# Substitutions in an antibody Fv against a streptococcal OsmC family protein

The target was an OsmC family protein from Streptococcus: MYQSQIKGDKLYHATSVGYGQAVETFGDTQEGETPMSLLVIALGSCVTMCIQGYYKRYEKKETVQTELAISYDEGHFEFVIEIADDLTEQKKEAILGYVNQFCRVKALLREDLTFTYKLVEKSKVSE

The starting design was an antibody Fv, with heavy and light variable domains: VH: EVKLEESGGGLVQPGGSMKLSCVASGITFSDYSMSWVRQSPEKGLEWVAEIRTESQNYATHYAASVKGRFTISRDDSKSSVYLQMNNLRPEDTGIYYCTTRDMLLYVLDYWGQGTSLTVSS VL: DIVLTQSPASLAVSLGQRATISCRASESVLLDKINYLNWFQQRPGQPPKLLIYAASFLESGVPARFSGSGSGTDFSLNIHPMEEDDTAMYFCQQSRRLPLTFGGGTKLEIK

Backbone model:
Amino acid sequence: MYQSQIKGDKLYHATSVGYGQAVETFGDTQEGETPMSLLVIALGSCVTMCIQGYYKRYEKKETVQTELAISYDEGHFEFVIEIADDLTEQKKEAILGYVNQFCRVKALLREDLTFTYKLVEKSKVSE
Amino acid sequence: EVKLEESGGGLVQPGGSMKLSCVASGITFSDYSMSWVRQSPEKGLEWVAEIRTESQNYATHYAASVKGRFTISRDDSKSSVYLQMNNLRPEDTGIYYCTTRDMLLYVLDYWGQGTSLTVSS
Amino acid sequence: DIVLTQSPASLAVSLGQRATISCRASESVLLDKINYLNWFQQRPGQPPKLLIYAASFLESGVPARFSGSGSGTDFSLNIHPMEEDDTAMYFCQQSRRLPLTFGGGTKLEIK
């Protein structure tokens, strides 16, 4: 179960209280996070944690450095994911298969959304 | 290699008390939720208790059959989880396993070898 | 509480043949497209060992002759081909909701 209290005190502004520090949201990205930008963050975070889960279970690594860039536009999510590891095509498929199966945030989204993933080695110098 | 080692079991009379310990190695213990599971011929495998991490305020949960009698606790500096069992009954007899619970998949994935508890007059 | 009912309670299978164990849950264990139903093997004198998680996914190091299927309330563990080392107790377990619950177990042995 997930619970939060959301308080509004002015137009297009909200402050939440939940499981940590308060989260502040705005109506426009020029002012800060918005309801939509938090959804993008939630999905990106979930994908990141699924990647961590893959490495824990199949690689026995509790720590793997990742950097994830995510964008959303008109029903499409695009991910560019840098992982500090040697990434064969077989491993990329395994990682993405795991993400597809176990990302709970993604499972709550509409089924007609589309997704593009690009996995790259983080240790690569610019080539 | 992940290793969970239980200790503290033995023979005890009904109404007595016992404290079980479990020491973990090969993991970052403070990042793991810990559980106790017991096994008897009559009831099979039975989840007993769980304790979450510091970031989850060390939240605890208990099976109805042990609530109020058993207390789970942990010491992250010693990579240890404990089960204090009070007012023991014959039906508490069994093998007690220390386990980890994965918080992505919620599976009981690492298990110790178990420690035996017998509650008999 | 979610009750798990396994069948059969005991099963003898010839080497090389197929063993099938069923598990039925009193409530659906499906949430957000994940089936929170797991399978454990327990050899004599040993703790339970995770074989399959999320109904059909093999734990690391588990041989491909083990497979799981099912969704919602009805699940199966399949072993093919049966080998000597597969003589054990097998348990289904749900992690959808506390209290975590286990099936009654199935004793599998070589015929």

The site was mostly helical. One stretch carried Lys56, Arg57 and Tyr58, with Glu62 in a loop beyond; another carried Tyr98, Gln101, Phe102, Arg104 and Ala107, followed by Glu111 in a loop. At the outset, CDR-H1 met Glu62, CDR-L1 lay against the second stretch, and CDR-H3 and CDR-L2 spanned both.

Antibody residues are marked heavy or light and numbered sequentially along each chain; unmarked residues are the target's. Every structure and binding outcome here came from computation rather than experiment. Each mutant was built on, and compared with, the best design up to that point, called the baseline.

## 1. Light Tyr36His

Predicted affinity after light Tyr36His stood about level with the baseline. This CDR-L1 tyrosine had only grazed Arg104, and the smaller histidine made no consistent target contact. There was apparently little to lose, and the tyrosine stayed.

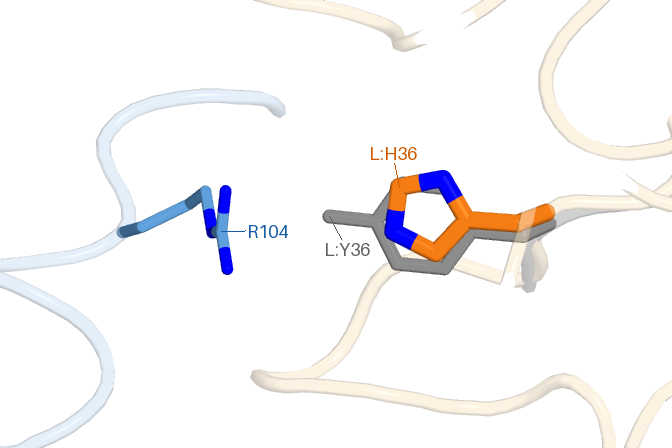
Light Tyr36His beside Arg104, with the old side chain in gray, the new one in orange and target residues in blue. In every panel, a dashed line is a polar contact in that particular model; the text goes by what most predictions agree on, which may be fewer bonds.

## 2. Light Glu59Tyr

The predicted effect of light Glu59Tyr was to reduce target engagement. The CDR-L2 glutamate had formed a salt bridge with Arg57, which a neutral tyrosine cannot do. The mutant could not be placed on the target with confidence, so the lost charge pair was a plausible cause but an uncertain one. The glutamate was kept.

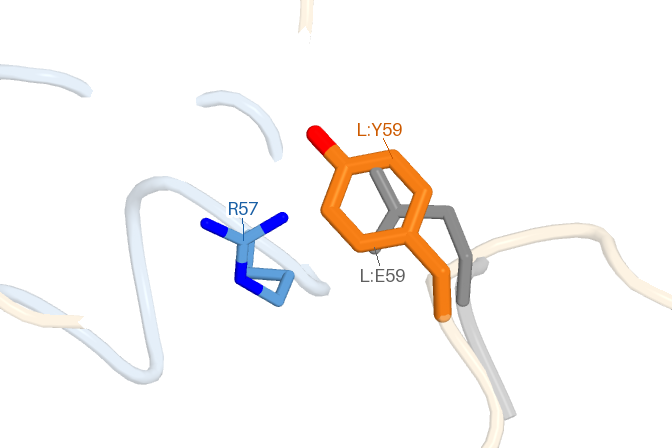
Light Glu59Tyr near Arg57, with the mutant laid onto the earlier design's pose.

## 3. Heavy Leu104Asn

For heavy Leu104Asn, the predicted outcome was a loss of affinity. The leucine, in CDR-H3, had rested lightly against Met49, Cys50, Gly53 and Tyr98, a largely nonpolar patch that would offer an amide little in return for shedding its water. That explanation remained tentative because the mutant gave no reliable pose, and the leucine stayed.

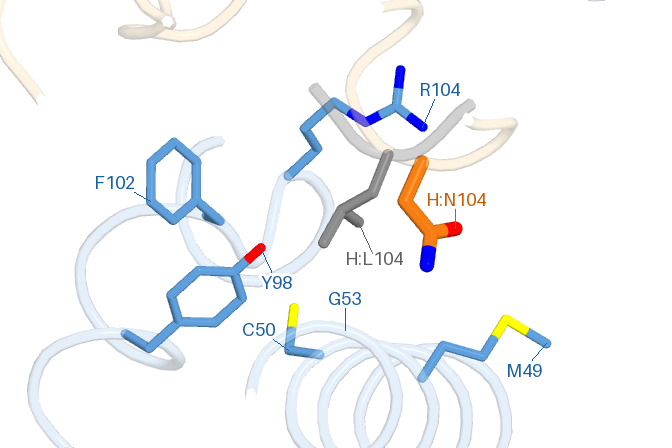
Heavy Leu104Asn with Met49, Cys50, Gly53, Tyr98, Phe102 and Arg104.

## 4. Heavy Asp31Leu

The complex bearing heavy Asp31Leu was predicted to be tighter than the baseline. The CDR-H1 aspartate had made no lasting contact, whereas leucine just reached Glu62; elsewhere, light Tyr53 gained packing against Tyr58. The leucine's contact was slight, so removing a negative charge near Glu62 may have mattered as much as adding a nonpolar side chain. This mutant became the baseline.

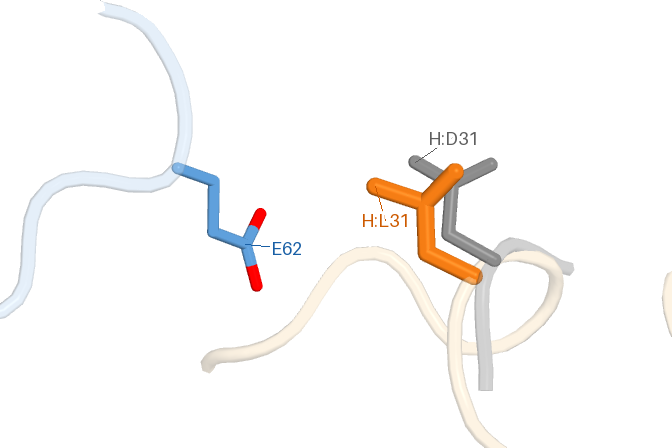
Heavy Asp31Leu next to Glu62.

## 5. Light Asp32Glu

Modelled affinity after light Asp32Glu was about the same as before. In CDR-L1, the aspartate had formed a salt bridge with Arg104; the glutamate, one methylene longer, lay against Leu108 instead. The exchange of contacts may have roughly balanced out, and it was not carried forward.

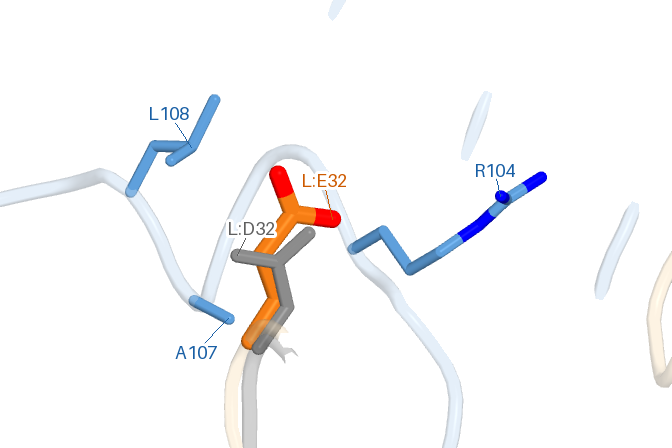
Light Asp32Glu with Arg104, Ala107 and Leu108.

## 6. Heavy Ser55Pro and light Tyr36Phe

Together, heavy Ser55Pro and light Tyr36Phe improved predicted engagement. Neither serine nor proline at the CDR-H2 position held a target contact, and the phenylalanine brushed Arg104 much as the tyrosine had. Light Asp32 gained packing on Arg104, while heavy Leu104 lost its packing on Tyr98.

These shifts did not clearly explain the gain. Proline can stiffen a loop, and losing a hydroxyl can let neighbors settle differently, but neither substitution was tested alone, so neither could be credited. Both entered the baseline.

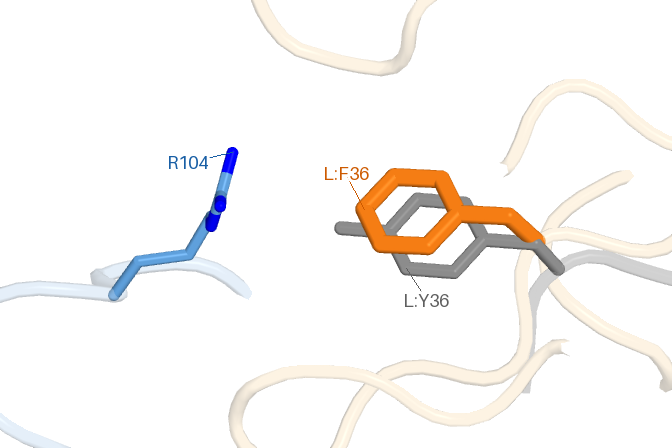
Light Tyr36Phe beside Arg104.

## 7. Heavy Tyr32Leu and light Ile34Glu

The pairing of heavy Tyr32Leu with light Ile34Glu brought a predicted loss of affinity. The CDR-H1 tyrosine had packed against Lys56 and Glu62 and hydrogen-bonded to the latter; leucine kept none of this. In CDR-L1, the isoleucine had packed on Phe102 and Arg104, and glutamate retained the Phe102 contact while forming a salt bridge with the arginine.

Around Arg104, light Asp32 lost its salt bridge and packing, and heavy Tyr106 its hydrogen bond, although heavy Leu104 gained a backbone hydrogen bond and light Phe36 gained packing. Heavy Asp109 also picked up packing on Arg57. The new salt bridge thus seemed to replace an existing one. The loss could not be assigned to either substitution, and both were dropped.

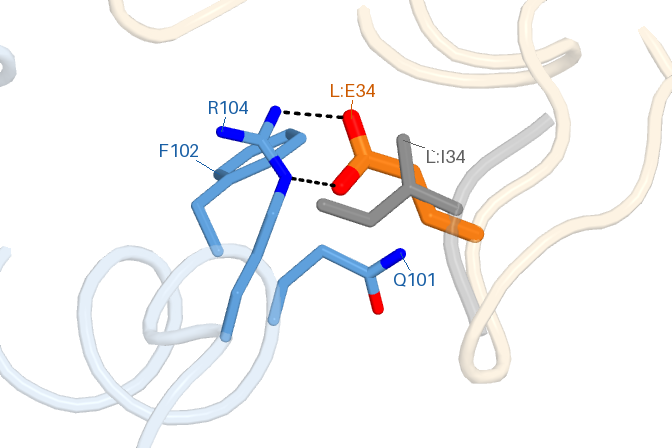
Light Ile34Glu with Gln101, Phe102 and Arg104.

## 8. Light Phe57Trp

With light Phe57Trp, the modelled complex was tighter than the baseline. The CDR-L2 phenylalanine had packed on Gln101 and Phe102, and tryptophan kept both while extending to Tyr98. A backbone hydrogen bond also appeared between light Lys33 and Gln101. The larger indole probably covered more of this aromatic helical face, and it was carried forward.

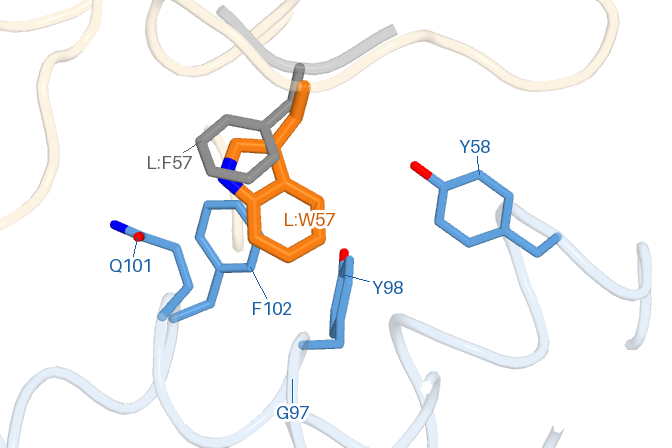
Light Phe57Trp with Tyr58, Gly97, Tyr98, Gln101 and Phe102.

## 9. Heavy Val107Ile

Computed affinity after heavy Val107Ile stayed close to the baseline. Both side chains at this CDR-H3 position made only glancing contact with Arg57, and heavy Leu105 lost its packing on that arginine. The extra carbon apparently found nothing useful to fill, so the valine remained.

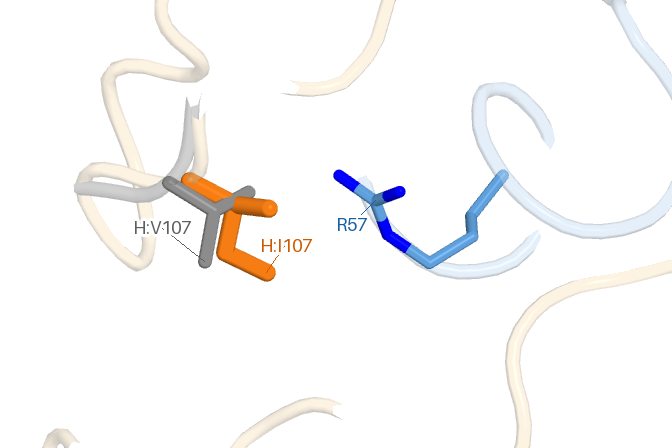
Heavy Val107Ile near Arg57.

## 10. Light Asp32Glu

On the updated baseline, light Asp32Glu again left predicted engagement about unchanged. This time glutamate preserved both the salt bridge and the packing with Arg104, and added contact with Leu108. The longer chain's extra flexibility may have offset that addition. Either acid seemed acceptable, and the aspartate stayed.

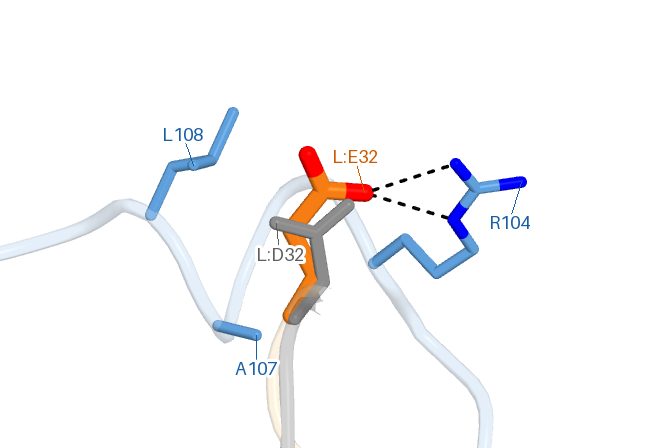
Light Asp32Glu alongside Arg104, Ala107 and Leu108.

## 11. Light Trp57Gln

For light Trp57Gln, the prediction was a large loss of affinity. Glutamine still lay against Gln101 and Phe102 but no longer reached Tyr98. The backbone hydrogen bond between light Lys33 and Gln101 disappeared, as did the packing of heavy Leu105 on Arg57. A slender polar side chain was probably a poor replacement for a broad ring, and the tryptophan was retained.

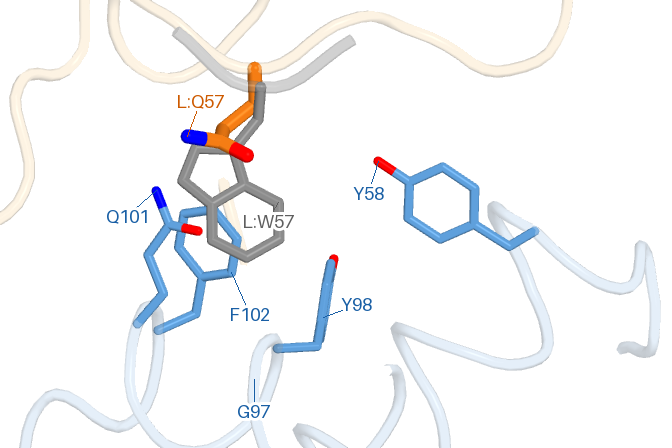
Light Trp57Gln with Tyr58, Gly97, Tyr98, Gln101 and Phe102.

## 12. Heavy Leu104Met

The complex bearing heavy Leu104Met was predicted to be about as tight as the baseline. By now the leucine packed on Cys50 and Tyr98, and methionine did the same. Taken with the asparagine mutant, this suggested that nonpolar character mattered more here than exact shape. The baseline kept its leucine.

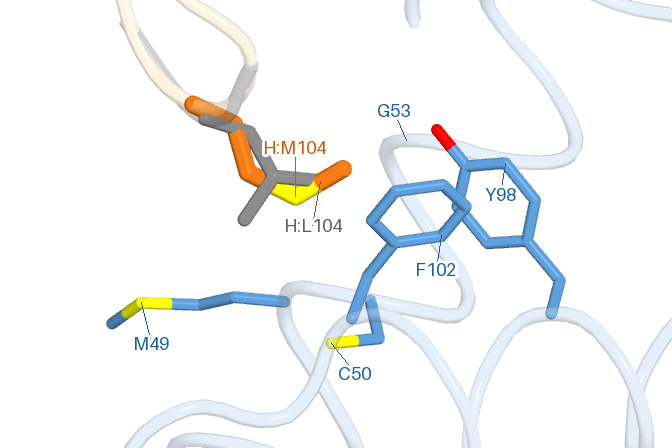
Heavy Leu104Met with Met49, Cys50, Gly53, Tyr98 and Phe102.

## 13. Light Tyr53Val

Predicted affinity after light Tyr53Val was roughly level with the baseline. This framework tyrosine had packed on Arg57, Tyr58 and Phe102 and hydrogen-bonded to Tyr58. Valine kept only the Arg57 contact, and heavy Leu31 also lost its packing on Glu62. The contacts did not explain why so much could go at so little cost, a reminder that a well-connected residue need not be essential. The substitution was not adopted.

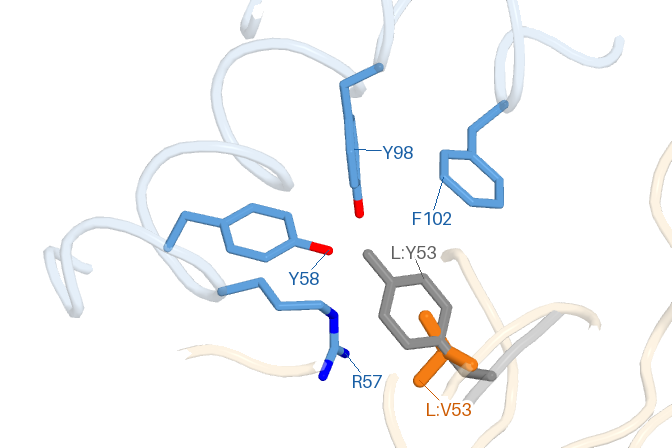
Light Tyr53Val with Arg57, Tyr58, Tyr98 and Phe102.

## 14. Light Lys33Ile

Light Lys33Ile sharply reduced modelled engagement. The CDR-L1 lysine had made a salt bridge with Glu111, packing with Ala107 and a backbone hydrogen bond with Gln101; isoleucine retained only the packing. Further packing was lost between heavy Leu104 and Cys50, heavy Leu105 and Arg57, and light Asp32 and Arg104.

Isoleucine has neither the charge nor the reach to pair with Glu111, and its branching near the backbone may also have disturbed the loop. The lysine stayed.

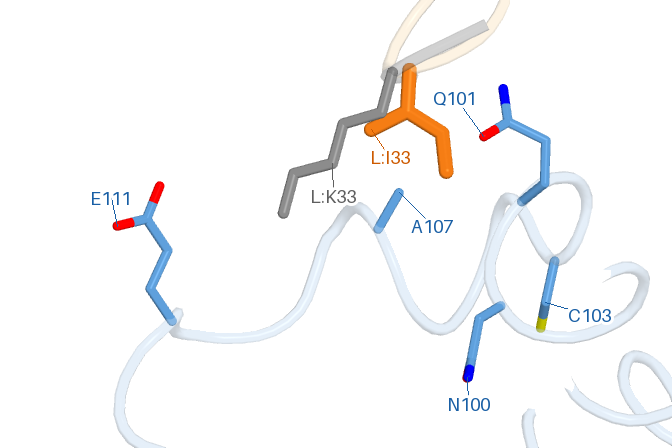
Light Lys33Ile with Asn100, Gln101, Cys103, Ala107 and Glu111.

## 15. Light Ile34Tyr

The predicted outcome for light Ile34Tyr was a large drop in affinity. Tyrosine kept the isoleucine's contact with Phe102 but not that with Arg104. The arginine also lost its hydrogen bond to heavy Tyr106 and its packing with light Asp32, and Gln101 lost its backbone hydrogen bond with light Lys33.

The same two neighbors had lost Arg104 contacts in the double mutant containing glutamate here. A compact aliphatic residue may therefore help seat the arginine among its partners, and the isoleucine was kept.

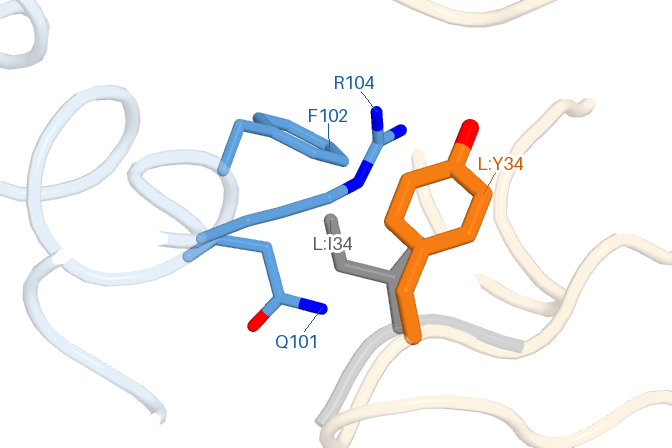
Light Ile34Tyr with Gln101, Phe102 and Arg104.

## 16. Light Trp57Lys

With light Trp57Lys, the complex was expected to be far looser than the baseline. Lysine packed on Gln101 and hydrogen-bonded to it, but gave up both Tyr98 and Phe102. The salt bridge from heavy Asp102 to Arg57 and the backbone hydrogen bond between light Lys33 and Gln101 were also lost. As with glutamine, a polar chain seemed unable to stand in for aromatic surface, even with a new hydrogen bond. The tryptophan remained.

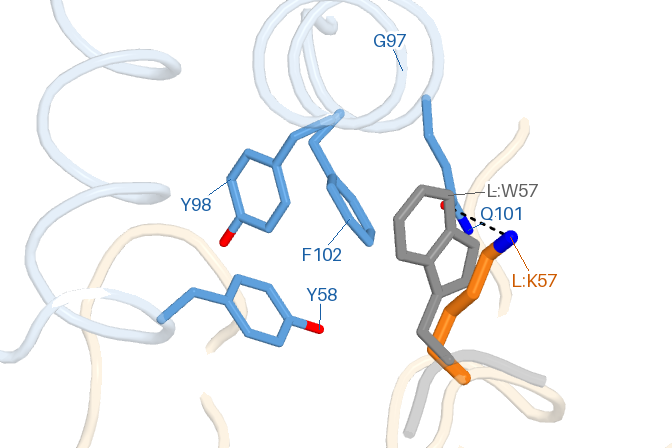
Light Trp57Lys with Tyr58, Gly97, Tyr98, Gln101 and Phe102.

## 17. Heavy Asp109Ser

Computed affinity after heavy Asp109Ser fell far below the baseline. The CDR-H3 aspartate had formed salt bridges with both Lys56 and Arg57, whereas serine scarcely reached Arg57. Heavy Leu105 and light Glu59 also lost their packing on that arginine. The carboxylate probably both countered the two positive charges and held Arg57 in place for its neighbors, and it was retained.

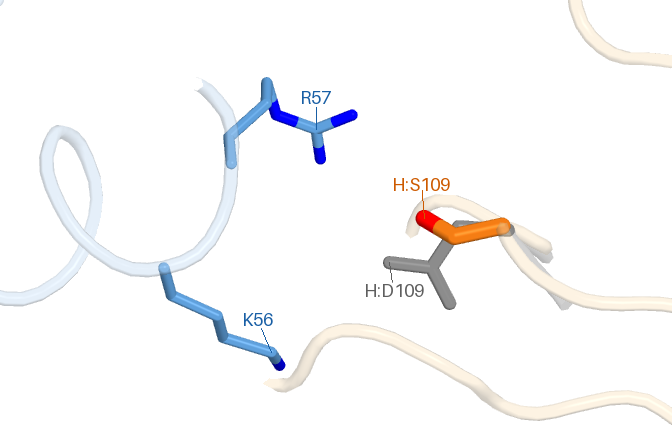
Heavy Asp109Ser beside Lys56 and Arg57.

## The resulting design and what the target favored

The best design overall was mutant 8, carrying heavy Asp31Leu and Ser55Pro with light Tyr36Phe and Phe57Trp. It was predicted to bind far better than the starting Fv, although confidence in its modelled interface was only moderate.

Its sequences were: VH: EVKLEESGGGLVQPGGSMKLSCVASGITFSLYSMSWVRQSPEKGLEWVAEIRTEPQNYATHYAASVKGRFTISRDDSKSSVYLQMNNLRPEDTGIYYCTTRDMLLYVLDYWGQGTSLTVSS VL: DIVLTQSPASLAVSLGQRATISCRASESVLLDKINFLNWFQQRPGQPPKLLIYAASWLESGVPARFSGSGSGTDFSLNIHPMEEDDTAMYFCQQSRRLPLTFGGGTKLEIK

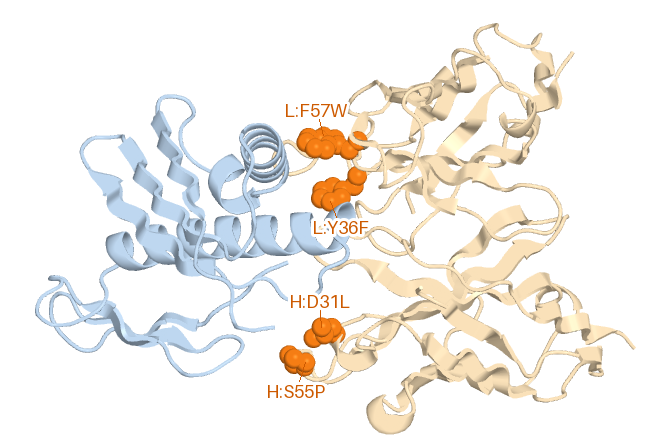
The whole final complex, with the target in pale blue, the binder in pale orange and side chains that differ from the start as orange spheres.

The predictions favored a nonpolar center flanked by matched charges. Against Tyr98, Gln101 and Phe102, light position 57 did best with a large aromatic, tryptophan ahead of phenylalanine and far ahead of glutamine or lysine. Heavy position 104 accepted leucine or methionine against Cys50 and Tyr98, and light position 34 was best left as isoleucine against Phe102 and Arg104.

On the flanks, the models favored acids at heavy 109 and light 59 facing the basic Lys56 and Arg57 pair, alongside heavy Asp102, which was never varied. They also favored lysine at light 33 for Glu111, and accepted either acid at light 32. Near Glu62, leucine was preferred to aspartate at heavy 31; heavy Tyr32 made close contacts there but was never tested alone. Light 36, light 53 and heavy 107 tolerated the replacements tried.

The changes these predictions argued against were removing the charged partners of Lys56, Arg57 or Glu111, putting polar side chains on the nonpolar center, and introducing a bulky ring at light 34 beside Arg104.